# Side-chain choices in a minibinder for a phage connector protein

How can a small helical protein cover a surface where greasy side chains lie among charged groups and exposed loop backbone? Burying nonpolar surface is generally favorable, but polar groups that lose their water need new partners. This site on the target, a phage gp6-like head-tail connector protein, poses both problems together.

Target sequence: MDEQLIEDLTNYLEDDAETARMIPLSAKRAIRSFKKKRNYPSSYSDEKINSDMENCYDCIFDLALFFLVKQGAEFQGSHSESSVNRNWTSETEIYVNHGVFPFIGF

Starting binder, 89 residues: SRARVEDMLLKTKDYIKFLQGEFGPMPRYAKAKQLIKDYEDDYKKLMRKFKDNLNDEKALLKIIDEIKETFENFNKKLRAEVKRVRANN

In silico complex, binder last:
């Protein structure tokens, strides 16, 4: 997951050196945030969790991109593709748009 | 079985409150908000059924199954509606 997400973000964003430096941190943050939001039952194996995250990959990608843009607010001159106004106003909107809700443990 | 039904109903109530908070500020999800309200009505009916049958073990086991079925049917409808809204963007 981590390596694929980093690669895809790198290819998407191209050669902004400051943004590229932040990609691994934003990818790790997105995965951590997603796991917390999903609230996986303690009975789930690592294989089952990884399978669910793969099924939700597009949500995790959008979260990582959201975190990069948020961090880039302190840094002028993000990359040109990121200068476009995005419709995401919060993490919540990303989760809702992808239909990602917590497990409730029945 | 009484304790299990009580726990499941509490989790259902908390989930409904969570979803109301998530969808509340999003006008484009009006039908999803209606699905959540319908589920809240179902929860209230299940709570009444539970309170009417506290000492009936067979009824309590059926209520457990009904809570699960209601949850699964609701989640299916909710996910379908979210997908529809996203596709019609």
């Amino acid at each position: 997951m981590d390596e694929q997400l980093i690669e895809d973000l790198t290819n998407y964003l191209e050669d902004d050196a400051e943004t590229a430096r932040m990609i691994p941190l934003s990818a790790k943050r997105a995965i951590r945030s997603f796991k917390k939001k999903r609230n996986y039952p303690s009975s789930y194996s690592d294989e089952k969790i990884n399978s669910d995250m793969e099924n939700c990959y597009d949500c995790i990608f959008d979260l990582a991109l959201f975190f990069l843009v948020k961090q880039g607010a302190e840094f002028q001159g993000s990359h040109s593709e990121s200068s476009v106004n995005r419709n995401w106003t919060s993490e919540t909107e990303i989760y809702v748009n992808h239909g990602v809700f917590p497990f409730i443990g029945f | 079985s009484r304790a299990r039904v009580e726990d499941m109903l509490l989790k259902t109530k908390d989930y409904i409150k969570f979803l109301q908070g998530e969808f509340g500020p999003m006008p484009r999800y009006a039908k999803a908000k209606q699905l959540i309200k319908d589920y809240e009505d179902d929860y209230k009916k299940l709570m009444r059924k539970f309170k009417d049958n506290l000492n009936d073990e067979k009824a309590l086991l059926k209520i457990i199954d009904e809570i699960k079925e209601t949850f699964e049917n609701f989640n299916k409808k909710l996910r379908a509606e979210v997908k529809r809204v996203r596709a019609n963007n």

All structures and binding effects described here are computed predictions, not laboratory measurements.

The binder meets the target with helix 1, the following loop and helix 3. Each variant makes one mutation in the working design, the best design so far, and is compared with it. Target residues are always labelled as such; all others belong to the binder.

## I67F

Problem: What happens when I67 in helix 3 becomes phenylalanine?

Solution: I67F scores far below the working design and is dropped. I67 rests against target F106, whereas the variant cannot be placed reliably on the target. The ring may be too bulky for this space.

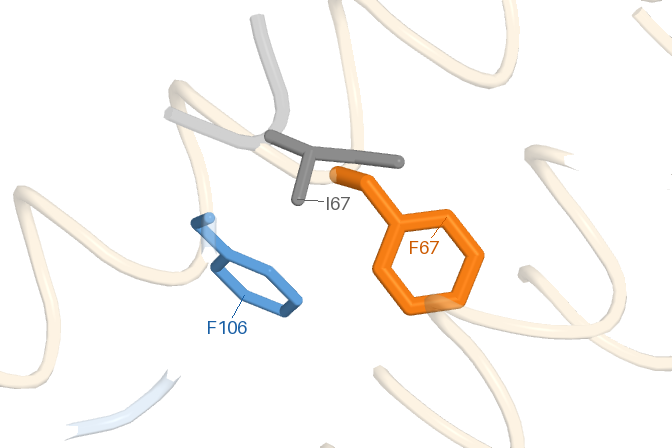
I67F beside target F106, with the old side chain in gray, the new one in orange and the target in blue. Only one of the repeated predictions is pictured each time, with dashes for its possible hydrogen bonds; only those that persist from model to model count as bonds in the text.

## I67V

Problem: How does the smaller valine fare at the same position?

Solution: I67V scores about level with the working design, so isoleucine stays. Valine still touches target F106, suggesting that this position tolerates losing a carbon more readily than gaining a ring.

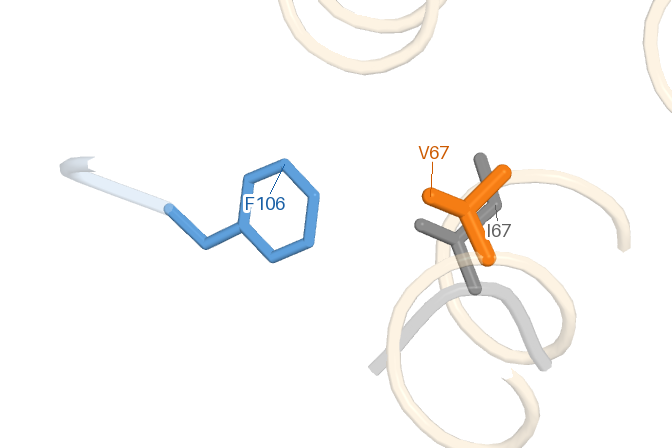
I67V with target F106.

## M26I

Problem: What follows from replacing M26, in the loop, with isoleucine?

Solution: M26I leaves predicted affinity essentially unchanged and is not kept. Methionine lies across target T92, E93 and V96. The shorter, branched isoleucine reaches only the latter two, at no evident cost.

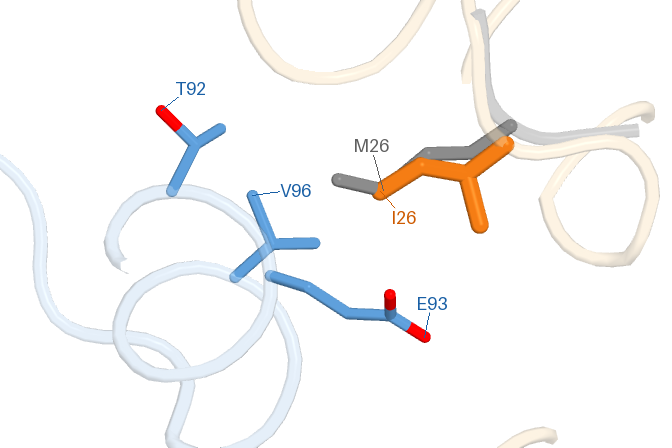
M26I with target T92, E93 and V96.

## D14N

Problem: Does neutralizing D14 in helix 1 to asparagine matter?

Solution: D14N scores on a par with the working design, and aspartate remains. Neither side chain holds a consistent contact with the target. Elsewhere, R86 comes to rest against target H98, without apparent benefit.

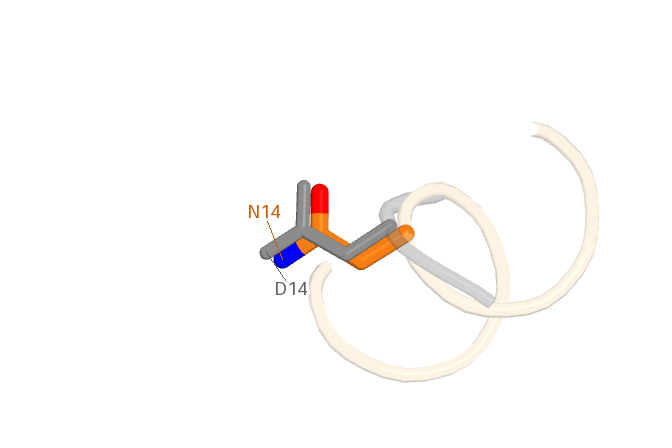
D14N, with no target residue near enough to be drawn.

## M26F

Problem: What does phenylalanine do in place of the loop's M26?

Solution: M26F is expected to enhance affinity, and this variant becomes the working design. The ring lies against target T92 and E93 but gives up methionine's contact with target V96. A flat, rigid face may cover the carbon portions of those polar residues better than methionine or isoleucine can.

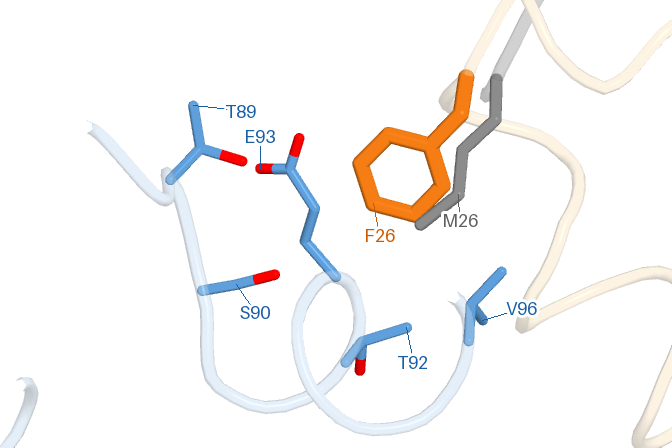
M26F among target T89, S90, T92, E93 and V96.

## M8F

Problem: How does the same exchange play out at M8 in helix 1?

Solution: M8F makes no clear difference to predicted affinity and is set aside. Both side chains meet target F106, which K11 now touches too. Methionine seems to supply enough nonpolar surface already.

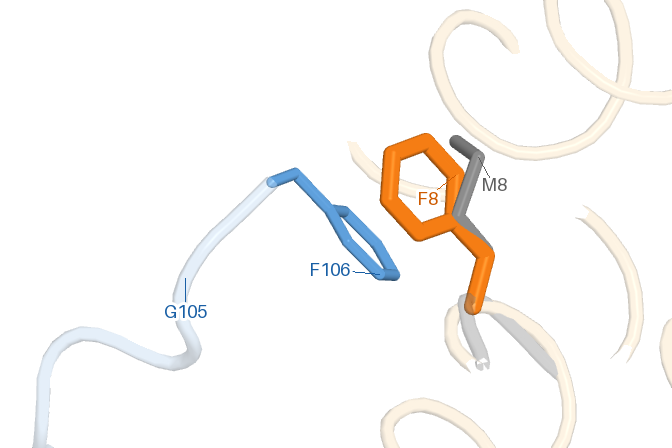
M8F near target G105 and F106.

## K11M

Problem: What if K11 in helix 1 becomes an uncharged methionine?

Solution: K11M scores about the same as the working design, which keeps lysine. Lysine touches target G105 and hydrogen-bonds to its backbone. Methionine loses that bond but lies against target G105 and F106, perhaps an even trade.

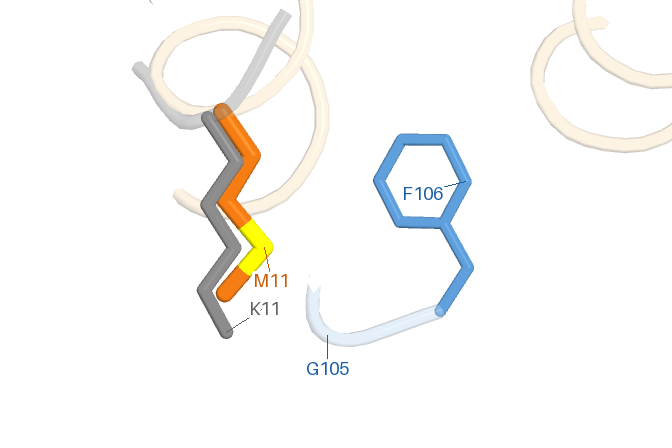
K11M alongside target G105 and F106.

## E22I

Problem: What is the effect of isoleucine in place of E22 in helix 1?

Solution: E22I is expected to reduce affinity sharply and is rejected. Glutamate forms a salt bridge with target K37 and both touches and hydrogen-bonds to target T92. With isoleucine, no dependable bound arrangement emerges. The polar links, which a hydrocarbon cannot make, probably help position the binder.

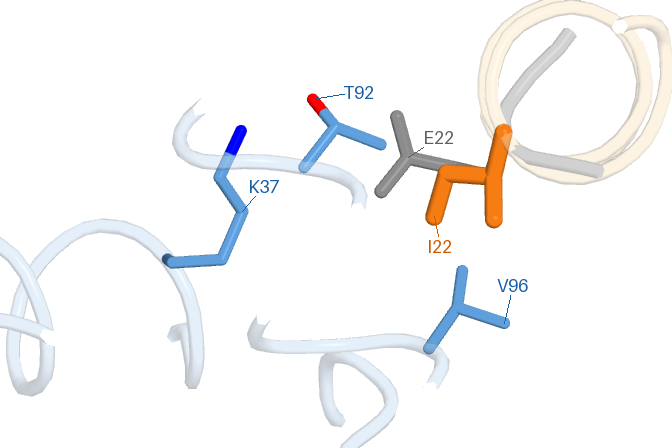
E22I with target K37, T92 and V96.

## Y15I

Problem: How does helix 1 respond when Y15 becomes isoleucine?

Solution: The Y15I variant scores far below the working design, so tyrosine stays. Isoleucine retains tyrosine's contact with target I104 and adds target F101. Meanwhile F18 reaches target F101, and F26 reaches target V96. These gains do not explain the loss, and they show that more contacts need not mean a better design.

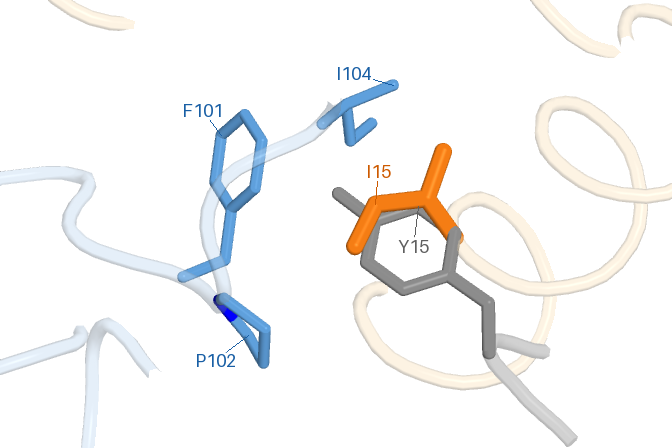
Y15I with target F101, P102 and I104.

## Y29N

Problem: What comes of changing the loop's Y29 to asparagine?

Solution: Y29N is predicted to reduce affinity greatly and is discarded. Tyrosine leans on target V96, while the variant's position on the target is uncertain. A small polar amide is probably a poor cover for valine.

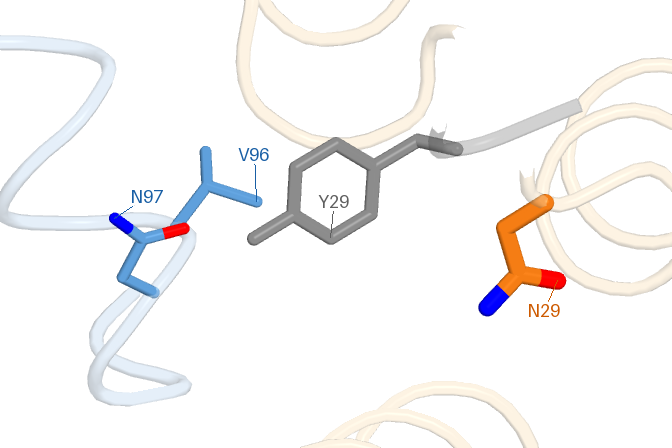
Y29N near target V96 and N97.

## Y29E

Problem: And if Y29 becomes glutamate?

Solution: Y29E scores below the working design and is not adopted. Glutamate still touches target V96, though a charge may suit that nonpolar neighbor less than a ring does. Other shifts complicate the reading: Y15 gains packing and a backbone hydrogen bond with target P102, F26 meets target V96, and R86 stops resting on target N97.

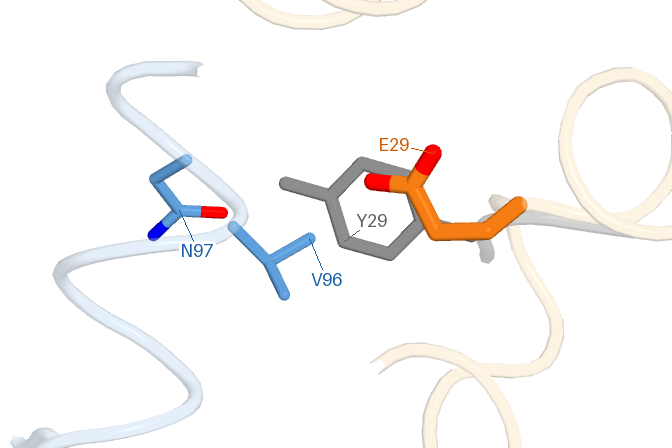
Y29E near target V96 and N97.

## L78V

Problem: Does shortening L78 in helix 3 to valine change the prediction?

Solution: L78V scores roughly level with the working design, and leucine is retained. Leucine sits against target F101, which valine only grazes. Close contact from this position therefore seems dispensable.

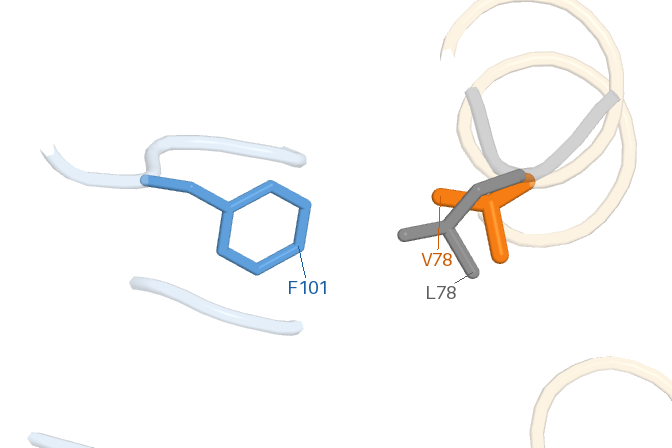
L78V with target F101.

## I67V with F26 present

Problem: How does I67V behave now that the working design carries M26F?

Solution: Predicted affinity again holds steady, and I67 stays. Either branched side chain reaches target F106 from helix 3, so the loop mutation appears not to alter this tolerance.

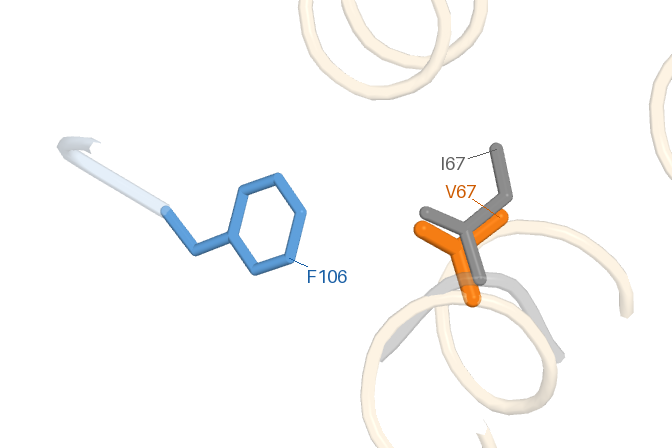
I67V beside target F106.

## K11R

Problem: What happens when K11 becomes arginine, keeping its charge?

Solution: K11R scores much like the working design and is not carried forward. Arginine trades lysine's contacts with target G105 for a hydrogen bond to the backbone of target I104 and packing against target F106. Lysine, methionine and arginine are all long and flexible, which may let each find a comparable fit.

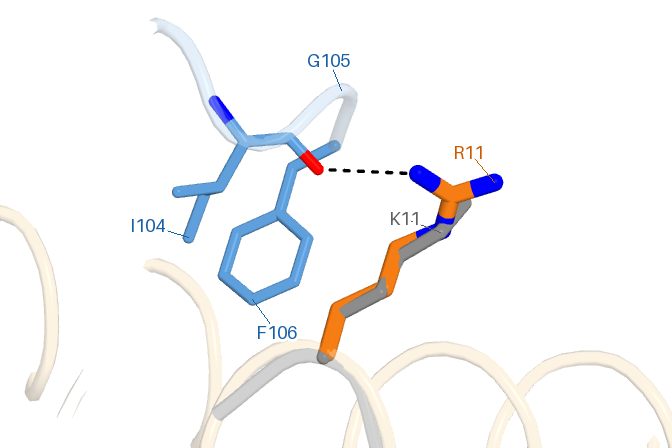
K11R with target I104, G105 and F106.

## Y29I

Problem: How does the nonpolar isoleucine compare with Y29 in the loop?

Solution: Y29I scores far below the working design, which keeps tyrosine. Isoleucine scarcely reaches tyrosine's partner, target V96. F71 also loses target F106, although K11 and K68 gain it and Y15 bonds to the backbone of target P102. Taken with Y29N and Y29E, this suggests that tyrosine's reach and shape matter beyond simple greasiness.

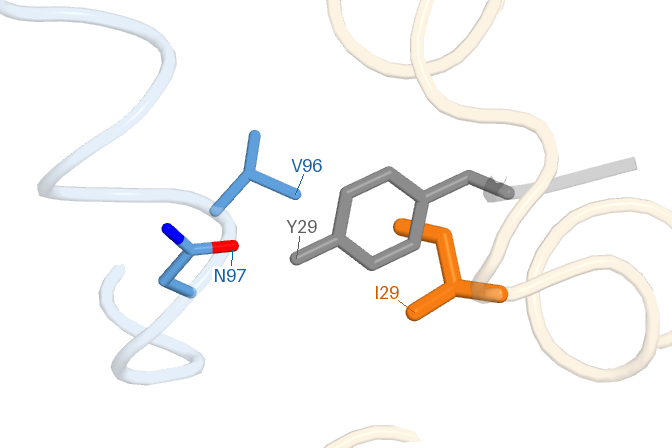
Y29I near target V96 and N97.

## N75M

Problem: What results from replacing N75 in helix 3 with methionine?

Solution: N75M scores above the working design and is carried forward. Asparagine has no lasting contact with the target, whereas methionine reaches target F101. Y15 also settles against target P102 and hydrogen-bonds to its backbone. Since that bond appears in poorer variants too, the added nonpolar cover on target F101 is the likelier cause.

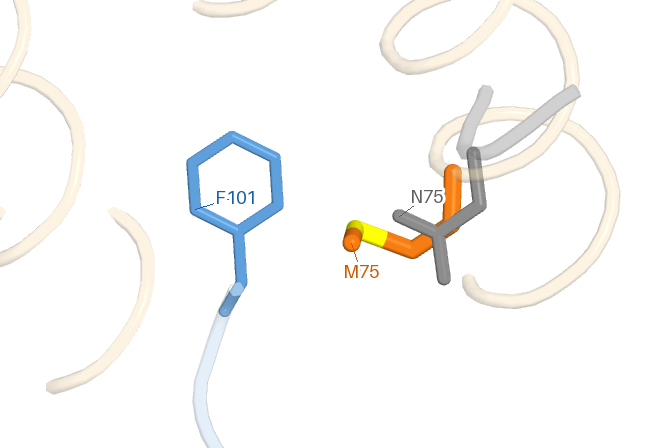
N75M with target F101.

## M26F and N75M together

The best design overall carries M26F and N75M. It scores far above the start, and its interface is predicted with confidence.

Final sequence: SRARVEDMLLKTKDYIKFLQGEFGPFPRYAKAKQLIKDYEDDYKKLMRKFKDNLNDEKALLKIIDEIKETFENFMKKLRAEVKRVRANN

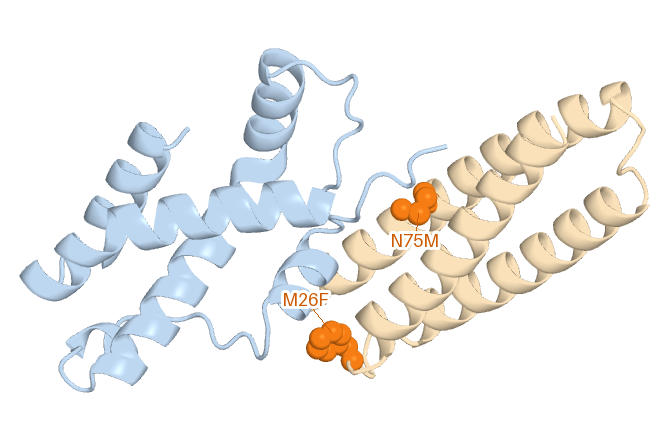
The final complex, with the target in pale blue, the binder in pale orange and the M26F and N75M side chains as orange spheres.

## What this target wants from a binder

The predictions favor broad nonpolar cover over the target's C-terminal loop. L19, F23, M75 and L78 surround target F101; Y15 and F18 meet target P102; Y15 and F71 cover target I104; and M8, I67 and F71 gather around target F106. Among the side chains tried, the preferences are tyrosine at 15, methionine at 75 and a compact branched residue at 67.

Against the target's helices, the predictions favor glutamate at 22 for target K37 and T92, phenylalanine at 26 over target T92 and E93, and tyrosine at 29 on target V96. The final model also shows a salt bridge from R28 to target E93 and a hydrogen bond from R86 to the backbone of target N97, though no variant tests either.

Positions 8, 11, 14 and 78 tolerate the mutations tried. To preserve predicted affinity, avoid phenylalanine at 67, a hydrocarbon in place of E22, and smaller, nonaromatic replacements for Y15 or Y29.